# Supplementary Note: Sequence changes in a minibinder for F-box/LRR-repeat protein 3-like

The target was F-box/LRR-repeat protein 3-like, from Pentapetalae; the sequence shown may be one domain of it.

Target sequence: MEALSNGCKKLRKLNLSYCNEVSDRGLGYIGRLEELSDLEMRALHKITGVGLEAVAVGCKRLADLDMKHCEKVGDSGFWALAYYSKNLRQINLSYCGISDMALCMVMGNLSRLQEAKLVHLSNCTVEGVELALRACCVRIKKVKLFAPLRFMLSSEILEILHARGCIIRWD

Starting binder, 82 residues: MSSEDLAVLNGNVQLLDSLEDAQKFHEIYEEVKKSGIKEKEEFKDELVKRTIEKFPDLGKAKIKLLKRMANVGASKAMKELN

Computed backbone of the complex, before any changes:
């Protein structure tokens, strides 16, 4: 990670998915990639909110983030995304441990966010997901939601999303 | 539904302006979880109270958002503690 961060500061796209050895220190070096726009980092089981914070603060051009199955990332990392990753257009938080309150901040604060995958958020409630969808419903274009929520979310929020042309996928 | 409610629902209001402040809010939430409160409404009210004390300059729309977020956080905490 250190050598990559020192030699490839113009790198725009990086895929670290399933690299089981990647740690928060490794993401610290990735945070030096100021031109990085696309980061795929699925199933990084060693990372926490510390590593995600380094990416959010350092990768100022980040537009696409896929962190599906990063179960150890705590809310501090998601709050850093909400406050620093202002260019995010697409995010995959599926199978992460994000809380209701952090989800609301991410979905509400990221004003350029157009697509979100939110499948199986084990630390969220139906009420929290509904509040998060309401926080972004004026701008979000596509969401992938956990299929069991189809009959648990209010008909009102689903109607609002549909009326605004948002594509809802159930998984 | 008030104009503040619509602003919250439409994503027009950010609760806290910085990551540092969001972290302080999280610390307050964890403190209230350790306080021994077992009732959802009491938990919500205590969380809101301590947050306003910490951030006394919150405007009406931000206080409204805080109350909605605190309601969700209280529901989660009750499931974890009870």
């Amino acid at each position: 990670m250190e050598a990559l961060s020192n030699g490839c500061k113009k790198l725009r796209k990086l895929n670290l998915s399933y690299c089981n050895e990647v740690s928060d220190r490794g993401l610290g070096y990735i945070g030096r990639l100021e031109e990085l726009s696309d980061l795929e980092m699925r199933a990084l089981h060693k990372i926490t909110g510390v590593g995600l914070e380094a990416v959010a603060v350092g990768c100022k051009r980040l537009a696409d983030l896929d962190m599906k199955h990063c179960e150890k990332v705590g809310d501090s990392g998601f709050w850093a995304l909400a406050y620093y990753s202002k260019n995010l257009r697409q995010i995959n938080l599926s199978y992460c441990g994000i809380s209701d309150m952090a989800l609301c901040m991410v979905m509400g604060n990221l004003s350029r966010l157009q697509e979100a995958k939110l499948v199986h958020l084990s630390n969220c409630t139906v009420e929290g997901v509904e509040l998060a969808l309401r926080a972004c419903c004026v701008r979000i274009k596509k969401v992938k939601l956990f299929a069991p929520l189809r009959f648990m979310l209010s008909s009102e929020i689903l109607e609002i999303l549909h009326a605004r042309g948002c594509i809802i996928r159930w998984d | 539904m008030s104009s503040e409610d619509l602003a919250v629902l439409n994503g027009n209001v950010q609760l806290l302006d910085s990551l540092e402040d969001a972290q302080k809010f999280h610390e307050i939430y964890e403190e209230v979880k350790k306080s021994g409160i077992k009732e959802k409404e009491e938990f919500k009210d205590e969380l809101v109270k301590r947050t306003i004390e910490k951030f006394p300059d919150l405007g009406k729309a931000k206080i409204k958002l805080l109350k909605r977020m605190a309601n969700v956080g209280a529901s989660k905490a009750m499931k974890e503690l009870n």

Structures and outcomes alike were computed, not measured: each effect on binding was inferred from how a structure prediction model rated the modelled interface.

## Helix 1 and the W79 side of helix 2

Trial 1 combined four changes in the binder: L to M at position 9, N to Q at position 10, Q to E at position 23 and A to S at position 61. Together they were predicted to lower affinity for the target. In the starting design, L9 lay against target R134 and N10 against V138, both from helix 1. Q23, in helix 2, made only slight contact with E53, S76 and W79, and A61 had no steady partner. None of the four new side chains was placed with confidence. The negative charge of E23 near target E53 may have contributed, but the trial did not separate the changes. The starting design remained the template.

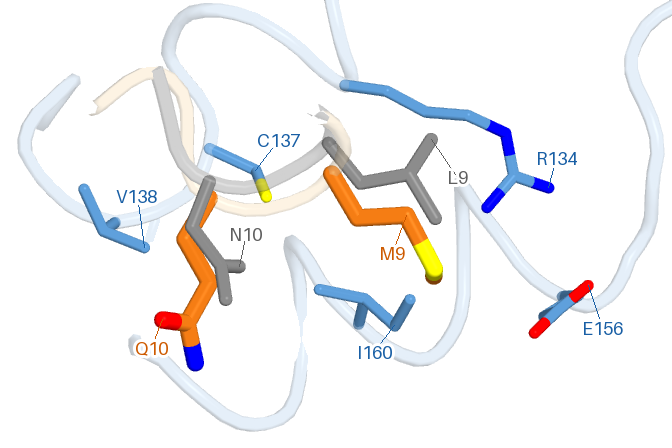
L9M and N10Q in the binder, with the old side chains in gray, the new ones in orange and target residues R134, C137, V138, E156 and I160 in blue. These views use one predicted model apiece and draw its polar contacts as dashes; a bond that most other predictions lack is treated as absent in the text.

Trial 2 made a single change, Q to K at position 23. Predicted affinity for the target, with the template as reference, increased. The glutamine had only brushed E53, S76 and W79, whereas K23 lay firmly against W79, and the neighboring L19 added a contact with Y83. A plausible reason is charge: a lysine suits a site near the acidic E53 better than a neutral side chain does. K23 was carried into the template.

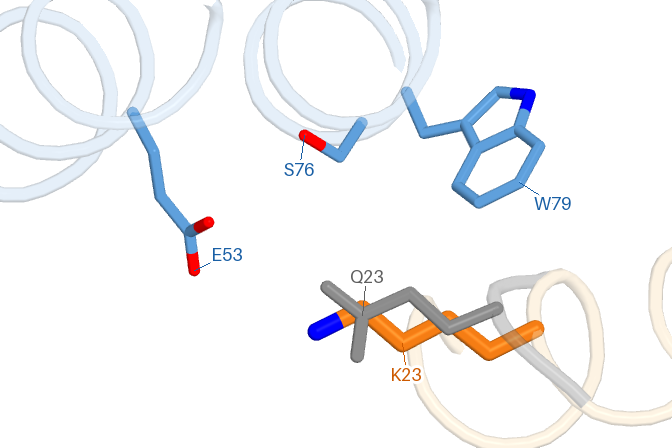
Q23K in the binder, near target residues E53, S76 and W79.

Trial 3 paired G to Y at position 11 with F in place of the new K at position 23. The interaction made by this variant was predicted to lose much of the template's strength. G11, in helix 1, had sat lightly against G108, A135 and R139, and K23 had covered W79. Neither aromatic replacement was placed with confidence. Y11 may simply have been too large for a position where a glycine already touched the target, though F23 could equally have been at fault. The template kept G11 and K23.

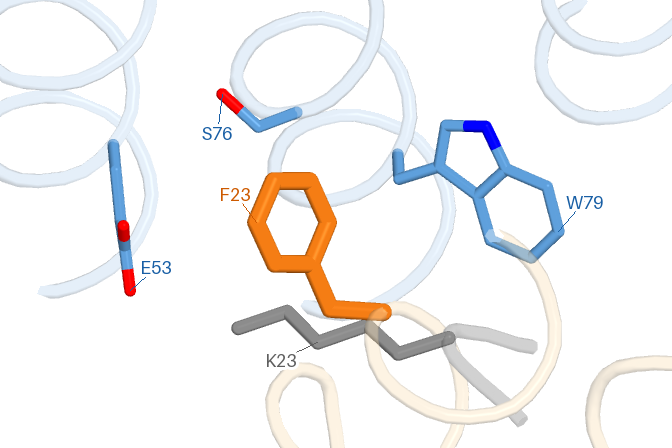
K23F in the binder, near target residues E53, S76 and W79.

## The loop after helix 1 and the Y83 face

Trial 4 changed N to G at position 12, in the loop after helix 1. The change was predicted to raise affinity for the target. Position 12 had no steady target contact before or after, so its own contacts do not explain the gain. The differences lay nearby: M1 came to rest on R134, L9 reached L131, and the N10 side chain hydrogen-bonded to the backbone of R134. Removing a side chain from the loop may have let helix 1 settle closer. G12 joined the template.

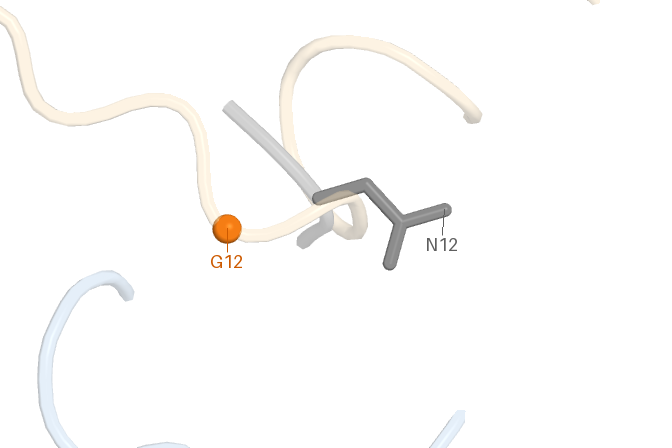
N12G in the binder loop, where no target residue is close enough to be drawn.

Trial 5 changed A to D at position 22. Predicted affinity for the target, with the template as reference, decreased sharply. A22, in helix 2, had packed its small nonpolar side chain on Y83; D22 had no confident placement. A likely reason is that the acid brought a charge to this surface without a dependable polar partner to repay it. A22 stayed in the template.

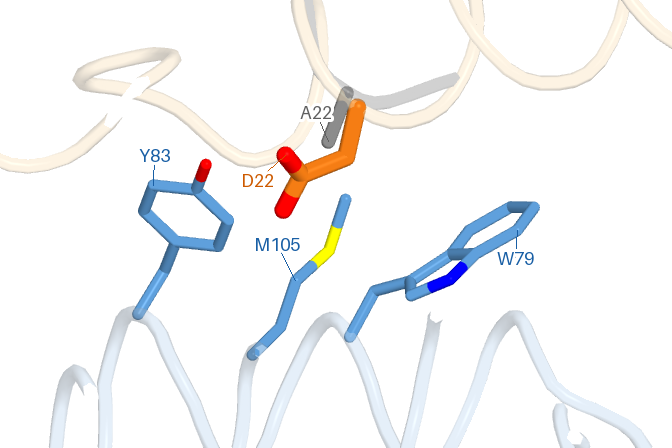
A22D in the binder, laid onto the earlier design's pose, near target residues W79, Y83 and M105.

Trial 6 made four changes: D to Q at position 17, L to F at position 19, M to Q at position 69 and K to D at position 76. The variant's interaction was predicted to be far weaker than the template's. D17 had made slight contact with Y83, while L19 had packed across W79, A80, Y83 and Y84. In helix 4, M69 had rested on M101 and M105, and K76 had hydrogen-bonded to N123. All four replacements lacked a confident placement. Setting a polar glutamine against two methionines is one possible cause, but the trial cannot single it out. The template was unchanged.

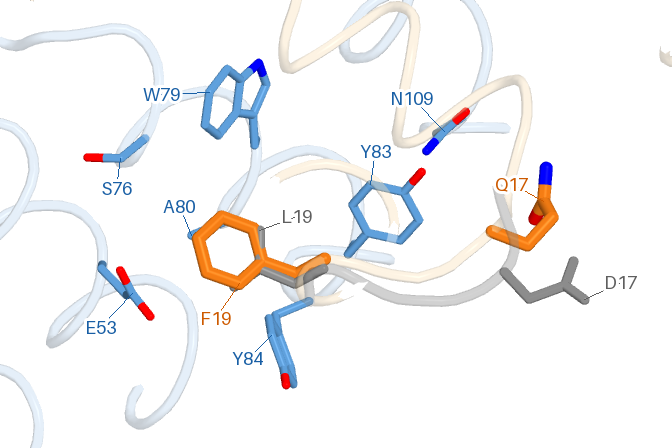
L19F and D17Q in the binder, laid onto the earlier design's pose, near target residues E53, S76, W79, A80, Y83, Y84 and N109.

## Position 9, and positions 14 and 19 across the interface

Trial 7 changed L to I at position 9. It was predicted to lower affinity for the target. L9 had packed on L131 and R134, but I9 found no steady partner. N10 also lost its side-chain hydrogen bonds to the backbones of R134 and C136, and its packing on A135. Since isoleucine is about as large and nonpolar as leucine, its different shape is the likelier cause. L9 remained in the template.

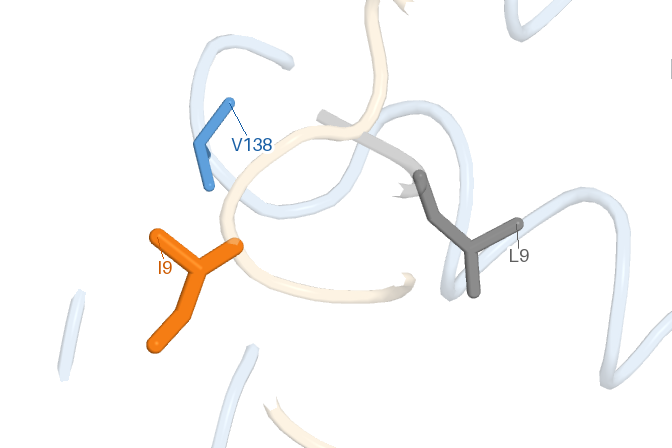
L9I in the binder, with the old binder laid onto the new pose, near target residue V138.

Trial 8 joined Q to K at position 14 with L to A at position 19. Predicted affinity for the target, compared with the template, decreased greatly. K14 kept the loop contact with N109. A19 still touched Y83 and Y84 but no longer reached W79 or A80, as might be expected of a much smaller side chain. Helix 1 also loosened: L9 left L131, and N10 lost both its hydrogen bond to the R134 backbone and its packing on A135. The template kept Q14 and L19.

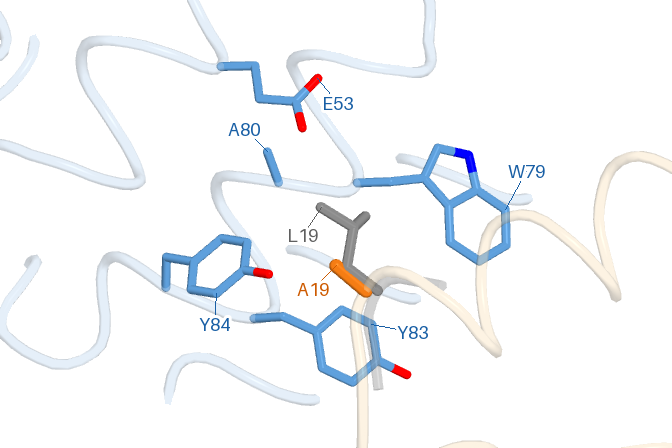
L19A in the binder, near target residues E53, W79, A80, Y83 and Y84.

Trial 9 combined L to A at position 19 with D at position 22 in place of A. The interaction was predicted to lose a great deal of strength against the template. L19 had covered W79, A80, Y83 and Y84, and A22 had touched Y83; neither replacement was confidently placed. The pair removed nonpolar surface beside the aromatic Y83, which may explain the loss. D22 alone had already given a large predicted drop, so the share due to A19 is unclear. The template stood.

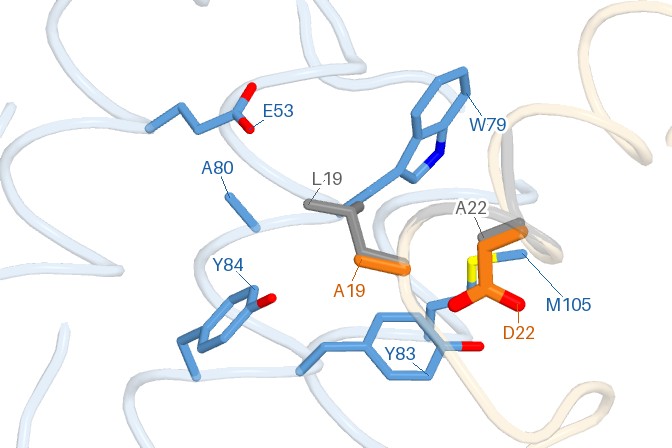
L19A and A22D in the binder, laid onto the earlier design's pose, near target residues E53, W79, A80, Y83, Y84 and M105.

Trial 10 tested Q to K at position 14 alone. It was predicted to leave affinity for the target intact. Both side chains packed on N109, and the only other difference was that N10 no longer rested on A135. Both are long and polar, which may be why the exchange was tolerated. The result also suggests that A19 accounted for most of the loss in trial 8. The template retained Q14.

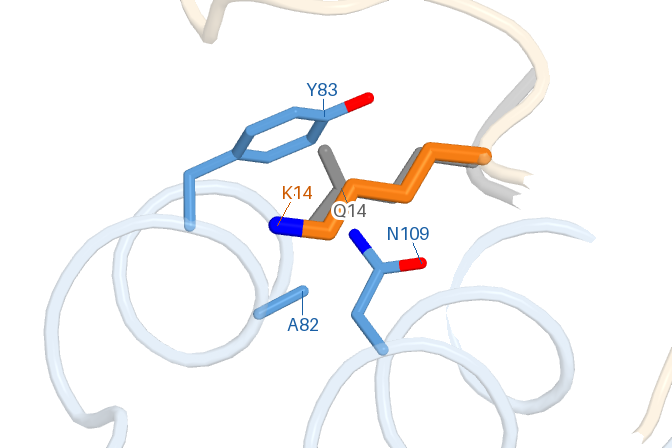
Q14K in the binder, near target residues A82, Y83 and N109.

## The methionine surface and the N123 edge

Trial 11 changed F to G at position 25, in helix 2. Predicted affinity for the target fell far below that of the template. F25 had packed on M101 and M105; G25 touched nothing steadily. Y29 withdrew from M101, M69 from M105 and N10 from A135. New contacts, V13 on G108 and Q14 on Y83 with a backbone hydrogen bond from Q14 to N109, did not compensate. The loss of a large aromatic side chain from the methionines is the probable reason. F25 stayed.

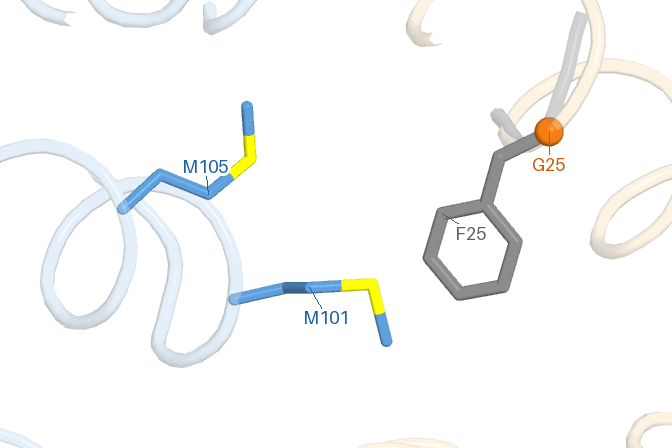
F25G in the binder, near target residues M101 and M105.

Trial 12 made four changes: M to H at position 1, L to E at position 9, R to I at position 68 and K to Y at position 76. The variant's interaction was predicted to be much weaker than the template's. M1 had packed on R134, L9 on L131 and R134, R68 on L131, and K76 had hydrogen-bonded to N123. No replacement was confidently placed. A glutamate at position 9 might have attracted R134, yet no such contact was modelled, and the contacts do not show which change did the harm. The template was kept.

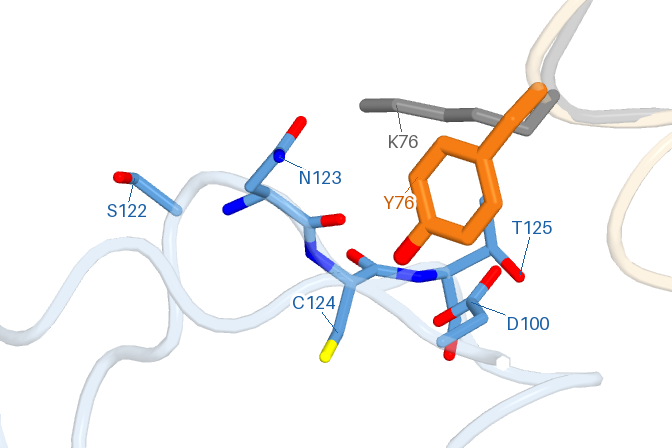
K76Y in the binder, laid onto the earlier design's pose, near target residues D100, S122, N123, C124 and T125.

## L131 and R134, with the Y83 face revisited

Trial 13 combined L to I at position 9 with R to A at position 68. The pair was predicted to raise affinity for the target. I9 held L131 but not R134, and A68 still touched L131. N10 exchanged its hydrogen bond to the R134 backbone and its A135 contact for packing on R134 and C137, while M1 left R134. I9 alone had been predicted to weaken binding, so the gain depended on A68 or on the pairing; a smaller residue at position 68 may have made room beside L131. Both changes entered the template.

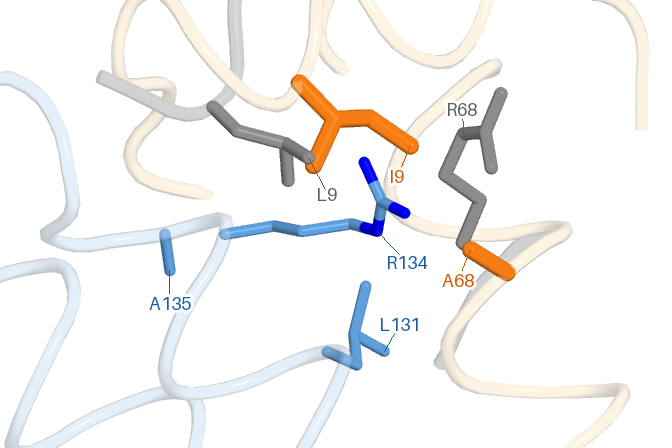
L9I and R68A in the binder, near target residues L131, R134 and A135.

Trial 14 made four changes: Q to K at position 14, L to A at position 19, A to D at position 22 and K to S at position 76. Predicted affinity for the target, with the template as reference, increased. K14 stayed on N109 despite the like charge of nearby K86. A19 kept only Y83. D22 packed on Y83 and M105, as A22 had, and hydrogen-bonded to N109. S76 gave up the bond to N123 and merely grazed D100. Elsewhere, I9 regained R134, F25 reached W79, and K23 moved from W79 and a salt bridge with E53 onto Y83, while L16 lost its backbone hydrogen bond to Y83. The polar partner found by D22 may have helped, but no single change can be credited. All four were carried forward.

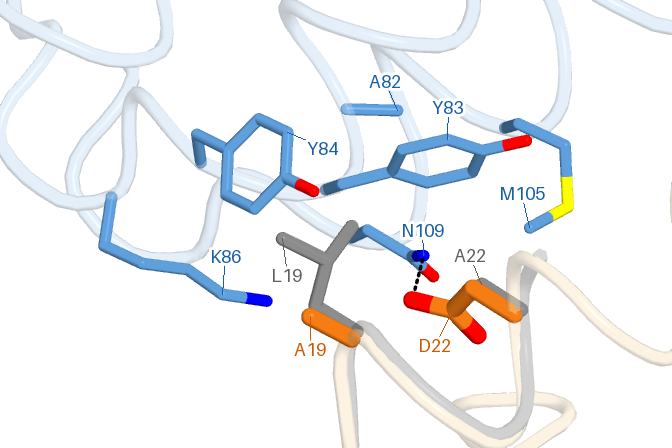
A22D and L19A in the binder, with the old binder laid onto the new pose, near target residues A82, Y83, Y84, K86, M105 and N109.

Trial 15 changed I to Q at position 9. The interaction was predicted to lose strength against the template. I9 had packed on L131 and R134; Q9 instead made a backbone hydrogen bond to R134. L6 left R134, and N10 lost both its hydrogen bond to that residue and its packing there. A polar side chain probably suits the neighborhood of L131 poorly. I9 remained.

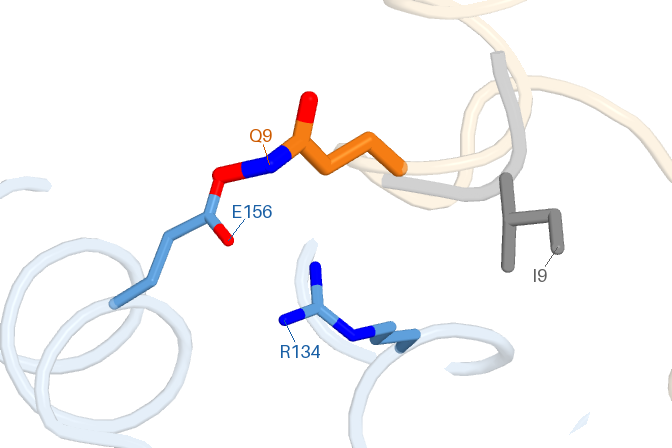
I9Q in the binder, with the old binder laid onto the new pose, near target residues R134 and E156.

Trial 16 paired L to Y at position 6 with G to D at position 12. The pair was predicted to lower affinity for the target severely. Y6 kept the R134 contact of L6 and added E130. D12 packed on V138, where G12 had only lightly touched A135, V138 and R139, and N10 lost C137. These contacts do not account for so large a drop; an acid against the nonpolar V138 is one possible cause. The template kept L6 and G12.

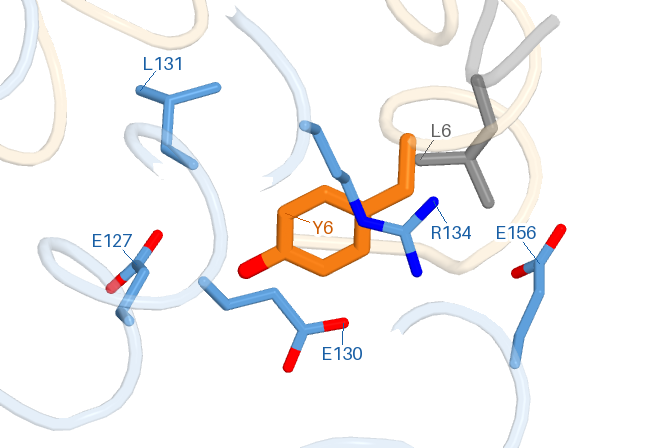
L6Y in the binder, near target residues E127, E130, L131, R134 and E156.

## The assembled interface

The best design was the one formed in trial 14, predicted to bind far more strongly than the starting design. It carried I9, G12, K14, A19, D22, K23, A68 and S76.

Best binder sequence: MSSEDLAVINGGVKLLDSAEDDKKFHEIYEEVKKSGIKEKEEFKDELVKRTIEKFPDLGKAKIKLLKAMANVGASSAMKELN

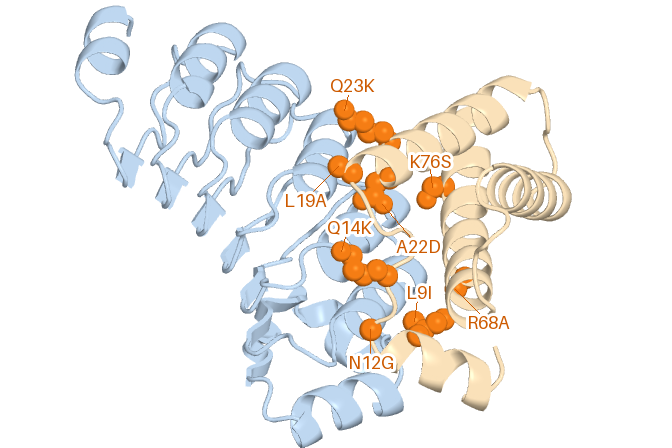
The whole final complex, with the target in pale blue, the binder in pale orange and the side chains that differ from the start shown as orange spheres.

## What this target wants from a binder

The predictions favor a nonpolar core from helices 2 and 4. F25 is its best-supported member: a large aromatic there meets W79, M101 and M105, and glycine was heavily penalized. Y29 and M69 share the methionine surface, though neither was tested alone.

On helix 1, position 9 calls for a nonpolar side chain against L131 and R134. Leucine served beside R68, isoleucine beside A68, and glutamine was disfavored. N10 adds polar contact with R134 and packing on C137. G12 is favored in the loop, while bulk at position 11 and an acid at position 12 look risky, though both were tried only in combination.

Around Y83, context matters most. K23 is favored over glutamine. Position 14 accepts either glutamine or lysine. D22, with its bond to N109, and A19 belong to the best design, yet both appeared in variants predicted to be much weaker on earlier templates, so they are best moved as a set with their surroundings.